# A nanobody against the hydrolase Cof

## The starting design

The target is the hydrolase Cof from Bacillales, possibly a single domain of it. All structures and changes in binding described here are a computational model's predictions, not experimental observations.

Target sequence: MINTRRMIFFDVDGTLLDQHQRLPSSTKNAIKALQRDGHEIAIASGRSPFMIDDLAEELQIDSYVGFNGQYVILKGELIYHNPIESELLSSFSQFAIGNHHPLVYLNQESMRSNILYHSRIETCIAVLQHEHPKYDPQFHINRKIYQAMLFCTEDEELNYRNHFKGLEFVRWHPYAMDVLPAGGSKAIGIAQLIAKLGFSPDEVYAFGDNLNDIEMFRYVGNSVAMGNSPVSLKRLAQFVTTDVDQDGIANGLRMMGLIL

Starting nanobody: QVQLQESGGGLVQPGGSLRLSCAASGSSLSGSTIGWYRQAPGKQREPVAISLRFNTTEYAEPVKGRFTISRDNAQNKVYLQMNSLKPEDTAVYYCWLTNYYWRQLSWGQGTQVTVSS

This is the structural model for those sequences.
Amino acid sequence: MINTRRMIFFDVDGTLLDQHQRLPSSTKNAIKALQRDGHEIAIASGRSPFMIDDLAEELQIDSYVGFNGQYVILKGELIYHNPIESELLSSFSQFAIGNHHPLVYLNQESMRSNILYHSRIETCIAVLQHEHPKYDPQFHINRKIYQAMLFCTEDEELNYRNHFKGLEFVRWHPYAMDVLPAGGSKAIGIAQLIAKLGFSPDEVYAFGDNLNDIEMFRYVGNSVAMGNSPVSLKRLAQFVTTDVDQDGIANGLRMMGLIL
Amino acid sequence: QVQLQESGGGLVQPGGSLRLSCAASGSSLSGSTIGWYRQAPGKQREPVAISLRFNTTEYAEPVKGRFTISRDNAQNKVYLQMNSLKPEDTAVYYCWLTNYYWRQLSWGQGTQVTVSS
């Protein structure tokens, strides 16, 4: 198995981490084997960087695509970012405040609320197993913000979608939506990384398990869907491996001939 | 995708009880948040009860002390025990499920609960 150096991207949730947020030992061992063979490895996630850091440290991975393509680190160095445009963020923030809809702002380091306490924030953030974010109503002033959370119901959301075309709104709770710059995808972040490293897409492998991996799978030459993926993603992928908690990463890497 | 199927609705007298059930298929409830919303005639859909991971529960104020949510991860079901029912509890009750990291939000089709004498 002396082989050409390759580039491998791994999604986090449902790919590296199982549904209990645990890293399987077979996955960790397989990643270590890739590193010993000199392959380039990066994480490609919808997560903010501060939600990736512990996993990246455990796996000794220092390159990643975060915020679903909008924040890209190559070996510890920021090489690409696309924050929410500041005037757009300000207009959106004022509109939300005027509607009495609380916000949480996210950058690469933390999340902060624009209100001291709100029951909708507490309820929704508990889904992430996180306590109510600390209060900082000026967190978005003079900082780059890559994502916000808007706390409104389905009946309240249409006004935002109609007023703010430059933003993408993704509901994940009856009380909450993620707010992102329009047009983000993991594929954009991957393209930034591999251009700097000198790989073509056909030299790139990507493991993923959900719908935000579709663009990534269309972009890379070697796509691998986890067994726990939706059928639509499995049909798109070049290969399908076993479930995340059934050695899916190790099995997929063996299937590709990347580890023994 | 996850499909959610409610059952257990019906007609009940004030002060009575009902137990709603929601069966999930296409994915495990482990690692997900699941709960109940309701929509009364002419009103907006409102939250009722939520079961977070690790057995933490939350309730809307009008139902605290009267309703209890529980889950059975092994059978992939969630339940809403509704006691001391009032006419204002009349609504279509919807099961819903979310997993933030898996970008998953699903709704059931709803089950009617009618509280009247």

Residues are numbered sequentially along each chain, without an antibody numbering scheme.

The nanobody's CDR3 does most of the touching. It lies along the target's R171–P174 stretch, pairs with the target's D178, and reaches the loops around D13 and N210. CDR1 and CDR2 meet the target helix carrying T123, A126 and V127, while framework residues Y37 and W107 rest against the target's P174.

Replacements are always in the nanobody. Each trial is compared with the reference, the best design so far, which at first is the starting design.

## The CDR loops and the target helix

Trial 1 is T33A+Y101N+W102L. In CDR1, T33 touches the target's V127. In CDR3, Y101 lies against the target's D13, Q21, R47 and L128, and W102 covers D13, G14 and Q19 while its backbone hydrogen-bonds to N210. By the model, the variant is far less likely to bind. It has no reliable placement on the target. Shrinking all three side chains may remove too much contact at once.

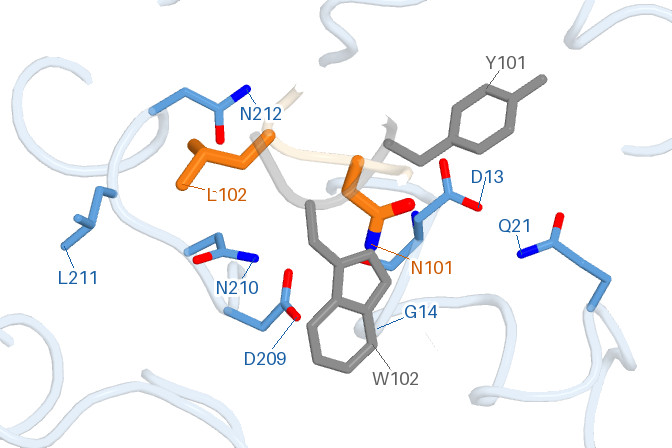
Y101N and W102L near the target's D13, G14, Q21 and N210, with old side chains in gray, new ones in orange and target residues in blue. These views use one predicted model apiece and draw its polar contacts as dashes; the text counts only contacts that most of the models share.

Trial 2 makes L52Y+T98L. L52 in CDR2 rests on the target's A126 and V127, and T98 in CDR3 hydrogen-bonds to the backbone of the target's W172. The predicted chance of binding falls steeply, and the model cannot settle on a pose. Both new side chains are larger, so crowding is plausible at either site.

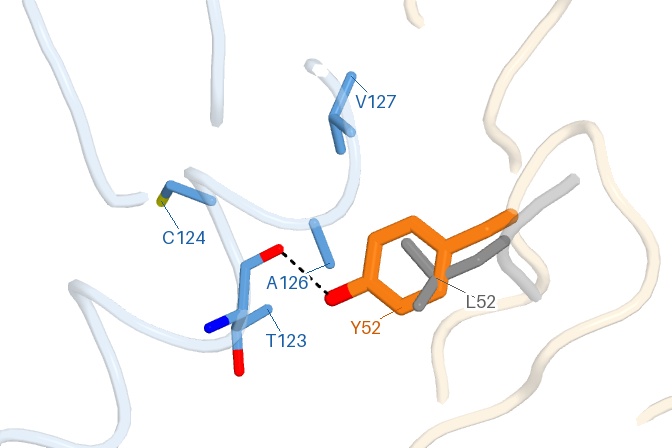
L52Y beside the target's T123, C124, A126 and V127.

Trial 3 combines T33Q+R103K. T33 touches only the target's V127, and R103 in CDR3 forms a salt bridge with the target's D178. The model finds this design more likely to bind, and it becomes the reference. K103 keeps the salt bridge. Q33 still touches V127 and now hydrogen-bonds to the target's H173 and the backbone of T123, while CDR2 loosens its hold on the target's Q129. Glutamine's reach and polar tip probably help by linking helix and strand, though lysine may contribute too.

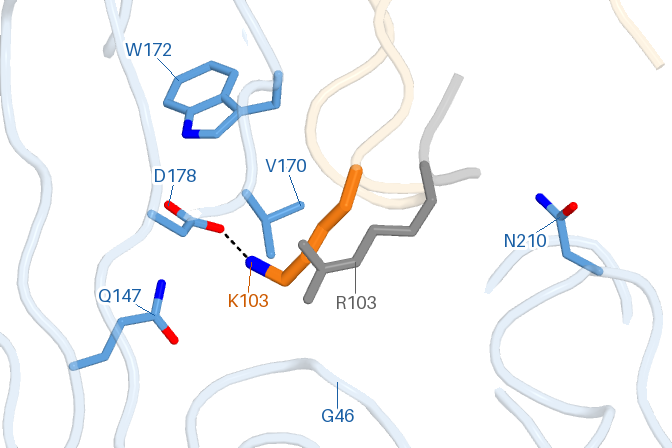
R103K among the target's Q147, V170, W172 and D178.

Trial 4 tests I50L+R53K in CDR2. I50 contacts the target's Y175, and R53 grazes the target's A126 and Q129. Binding is less likely, by the model. L50 leaves Y175 and only brushes T123, and K53 just reaches Q129. The lost contact with the aromatic ring may explain the decline, but the two replacements are not separated.

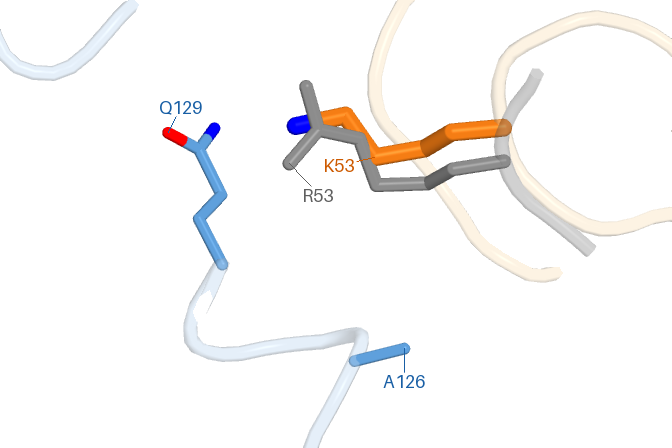
R53K near the target's A126 and Q129.

## CDR3 along the R171–P174 stretch

Trial 5 is T98G+L105D. T98 bonds to the backbone of the target's W172 and touches H173, while L105 lies across the target's R171, W172, H173 and P174. The model rates the variant much less likely to bind and gives it no dependable pose. Aspartate would put a charge where leucine supplies a nonpolar surface, and glycine may make the loop too flexible.

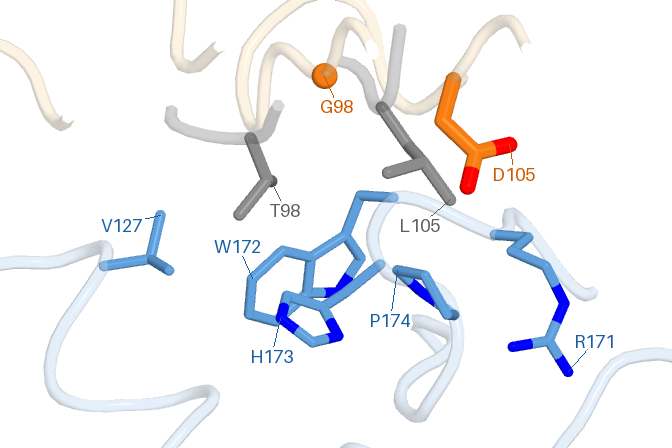
L105D and T98G by the target's V127 and R171–P174.

Trial 6 pairs K103V+L105Q. K103 holds the salt bridge to the target's D178, and L105 covers the target's R171–P174. Modelled binding becomes far less likely, with no trustworthy pose. Valine cannot pair with an acid, and glutamine is probably a poor substitute for leucine's nonpolar packing. Either could be responsible.

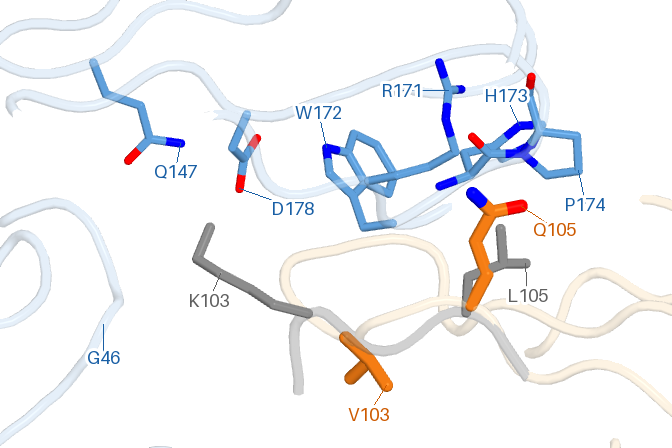
L105Q and K103V, with the variant laid onto the earlier design's pose, near the target's R171–P174 and D178.

## CDR1 and the tip of CDR3

Trial 7 makes G26Y+Q33T in CDR1. G26 skims the target's Q19, and Q33 links the target's T123 and H173 while touching V127. This variant is less likely to bind, according to the model. The pose shifts, Y26 finds no lasting partner, and T33 keeps only V127. CDR2 regains its contacts with the target's Q129, yet these do not compensate. The result supports a role for Q33, although G26Y accompanies the reversal.

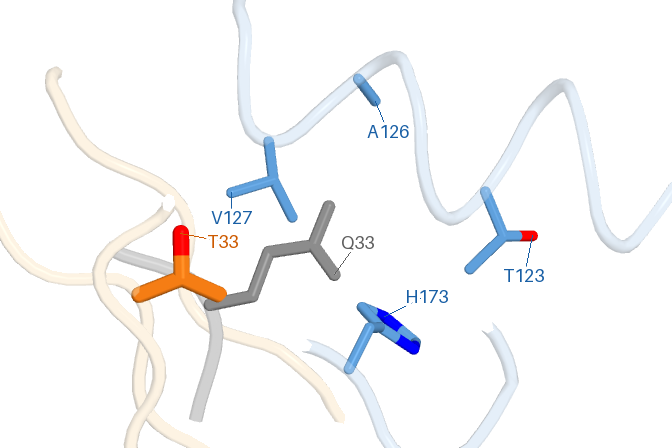
Q33T beside the target's T123, A126, V127 and H173.

Trial 8 is S28T+Y101Q+W102Y. S28 in CDR1 grazes the target's Q19. Y101 contacts the target's D13, Q21, R47 and L128, and W102 touches D13 and Q19; they hydrogen-bond to the backbones of L128 and D13, respectively. The predicted likelihood of binding rises, making this the reference. T28 has no stable contact, and Q101 keeps D13. Y102 lies against the target's D209 and N210 and hydrogen-bonds to D209. A ring with a hydroxyl seems suited to this polar, acidic loop, though the gain belongs to the set as a whole.

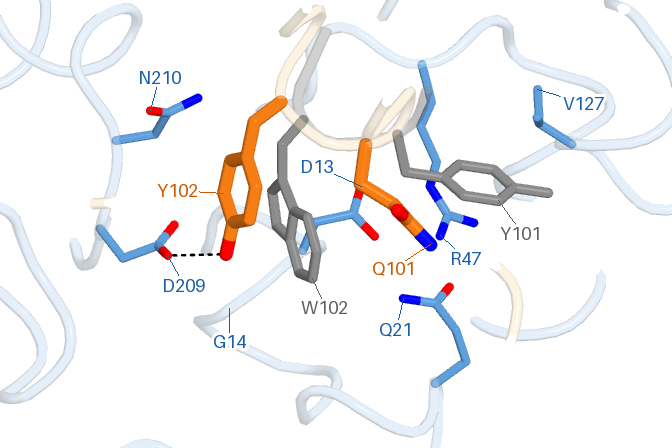
Y101Q and W102Y among the target's D13, G14, Q21, D209 and N210.

## CDR2 and CDR3 around T123 and V127

Trial 9 introduces L52I+F54P in CDR2. L52 now only brushes the target's T123, and F54 has no persistent contact. By the model, the pair is more likely to bind, and it is carried into the reference. I52 sits more firmly against T123, while P54 makes no steady contact. The nanobody's E58 loses its hydrogen bond to T123, and Y100 loses those to the target's Q147 and D178. Better packing or a stiffer loop might outweigh these losses, but the contacts alone do not explain the gain.

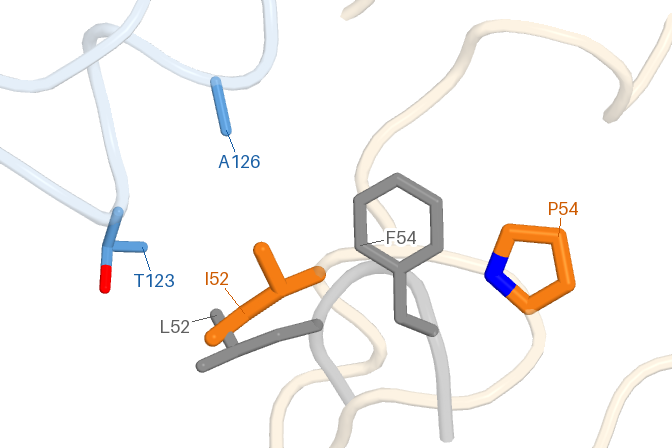
L52I and F54P near the target's T123 and A126.

Trial 10 makes T98V+Y100A. T98 bonds to the backbone of the target's W172 and touches H173, and Y100 lies against the target's Q21, V127 and L128. The model judges binding more likely, so this design takes over as the reference. V98 gives up the hydrogen bond and nestles against V127 and H173, A100 just skims V127, and the nanobody's W107 gains contact with the target's P174. Valine has threonine's shape without its hydroxyl, which may suit this partly nonpolar spot. Removing the tyrosine ring may also let the loop settle.

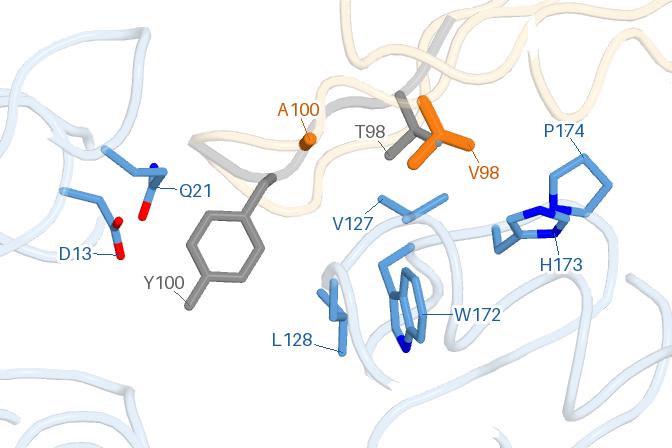
T98V and Y100A by the target's Q21, V127, L128, W172 and H173.

Trial 11 combines R53L+V98M+L105Y. R53 grazes the target's A126, V98 contacts the target's V127 and H173, and L105 covers R171–P174. The computed chance of binding drops sharply, and no convincing pose emerges. Methionine and tyrosine both add bulk at closely fitted positions, which may push CDR3 off the target.

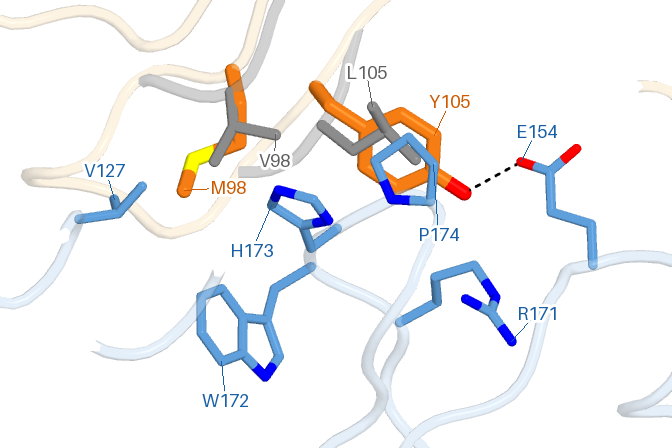
L105Y and V98M near the target's V127, E154 and R171–P174.

## The rim of the interface and its charges

Trial 12 is N55T+T56R, at two CDR2 positions with no lasting target contact. The variant is about as likely to bind, by the model, and the reference stays. T55 remains unengaged, while R56 forms a salt bridge with the target's E122. An ion pair at the rim probably gains little because water competes for both charges.

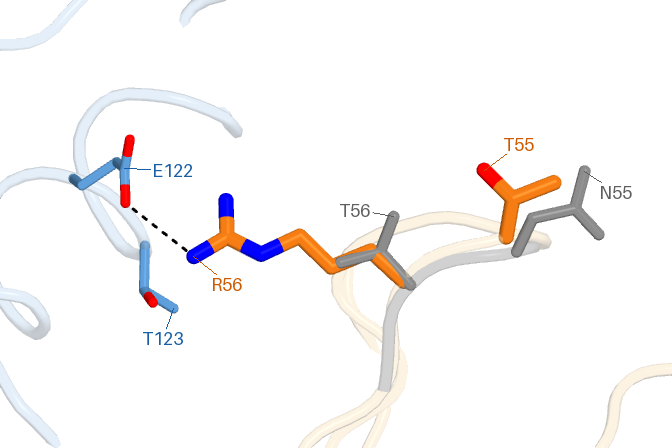
N55T and T56R near the target's E122 and T123.

Trial 13 tests Q33S+R53W. Q33 hydrogen-bonds to the target's T123 and H173 and touches V127, and R53 brushes the target's A126. The model makes this variant far less likely to bind. S33 loses both bonds and scarcely reaches V127, while W53 only grazes A126 and Q129. The nanobody's E58 regains its bond to T123 to no avail. Serine appears too short to link helix and strand, though tryptophan may share the blame.

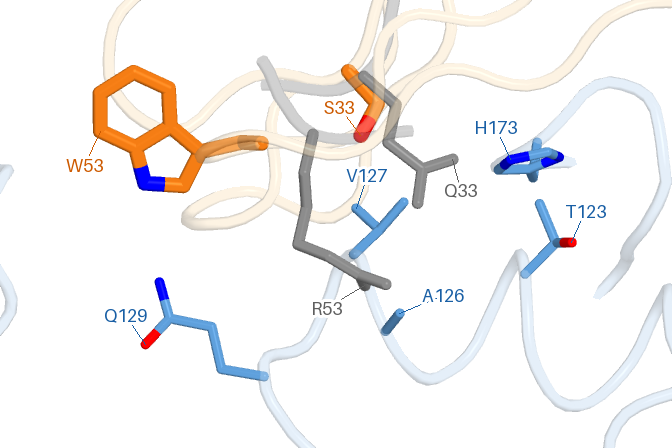
Q33S and R53W beside the target's T123, A126, V127, Q129 and H173.

Trial 14 makes S32N+Y102R. S32 in CDR1 has no steady partner, and Y102 contacts the target's G14, D209 and N210, hydrogen-bonding to D209. The predicted likelihood of binding is essentially unchanged, so the reference is kept. N32 stays unengaged. R102 forms a salt bridge with D209 and touches N210, and the nanobody's I50 gains contact with the target's Y175. Either side chain can engage D209, which may explain the even trade.

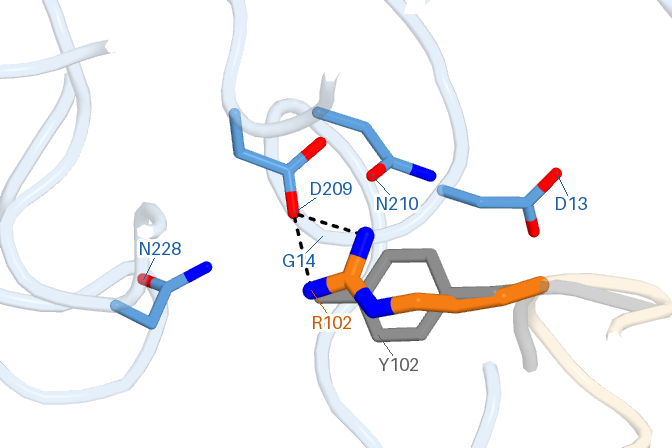
Y102R among the target's D13, G14, D209, N210 and N228.

Trial 15 pairs V98I+K103E. V98 touches the target's V127 and H173, and K103 lies against the target's L128 and W172 while pairing with D178. Binding is much less likely in the model, which finds no reliable placement. Glutamate would face the like-charged D178, so repulsion is the likeliest cause, although isoleucine's extra bulk may add to it.

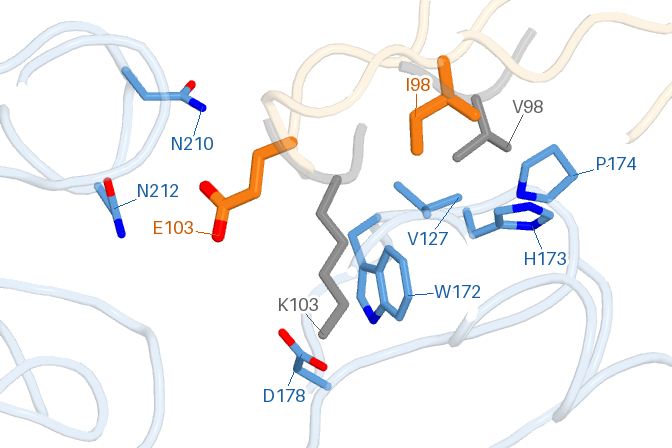
K103E and V98I near the target's V127, W172, H173 and D178.

## The resulting interface

The best design overall comes from trial 10 and carries S28T+T33Q+L52I+F54P+T98V+Y100A+Y101Q+W102Y+R103K. By the model, it is far more likely to bind than the starting design, and its interface is predicted with confidence.

Final nanobody: QVQLQESGGGLVQPGGSLRLSCAASGSTLSGSQIGWYRQAPGKQREPVAISIRPNTTEYAEPVKGRFTISRDNAQNKVYLQMNSLKPEDTAVYYCWLVNAQYKQLSWGQGTQVTVSS

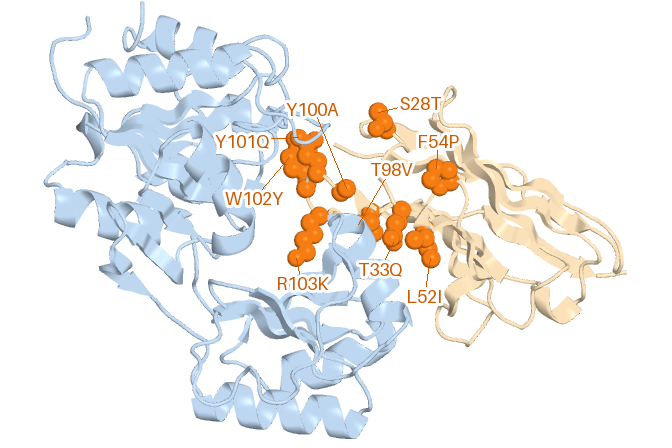
The whole final complex, with the target in pale blue, the nanobody in pale orange and side chains that differ from the start as orange spheres.

The predictions favor a nanobody anchored on the target's R171–P174 stretch and the T123–V127 helix. They favor glutamine at 33 to link T123 and H173, a compact branched valine at 98 against V127 and H173, and leucine at 105 along the stretch. The framework's Y37 and W107, with W96, surround the target's P174, and I52 meets its T123.

For the target's acidic sites, the predictions favor a positive side chain at 103 facing D178, and tyrosine or arginine at 102 facing D209. The framework's R45 also pairs with the target's E154. Large rings at 100 and 101 appear dispensable.

Since every replacement was tested in combination, the warnings are inferences. The predictions disfavor short side chains at 33, glycine or anything larger than valine at 98, polar or bulkier substitutes for L105, and loss or reversal of the charge at 103. An added salt bridge at the rim brings no clear predicted benefit.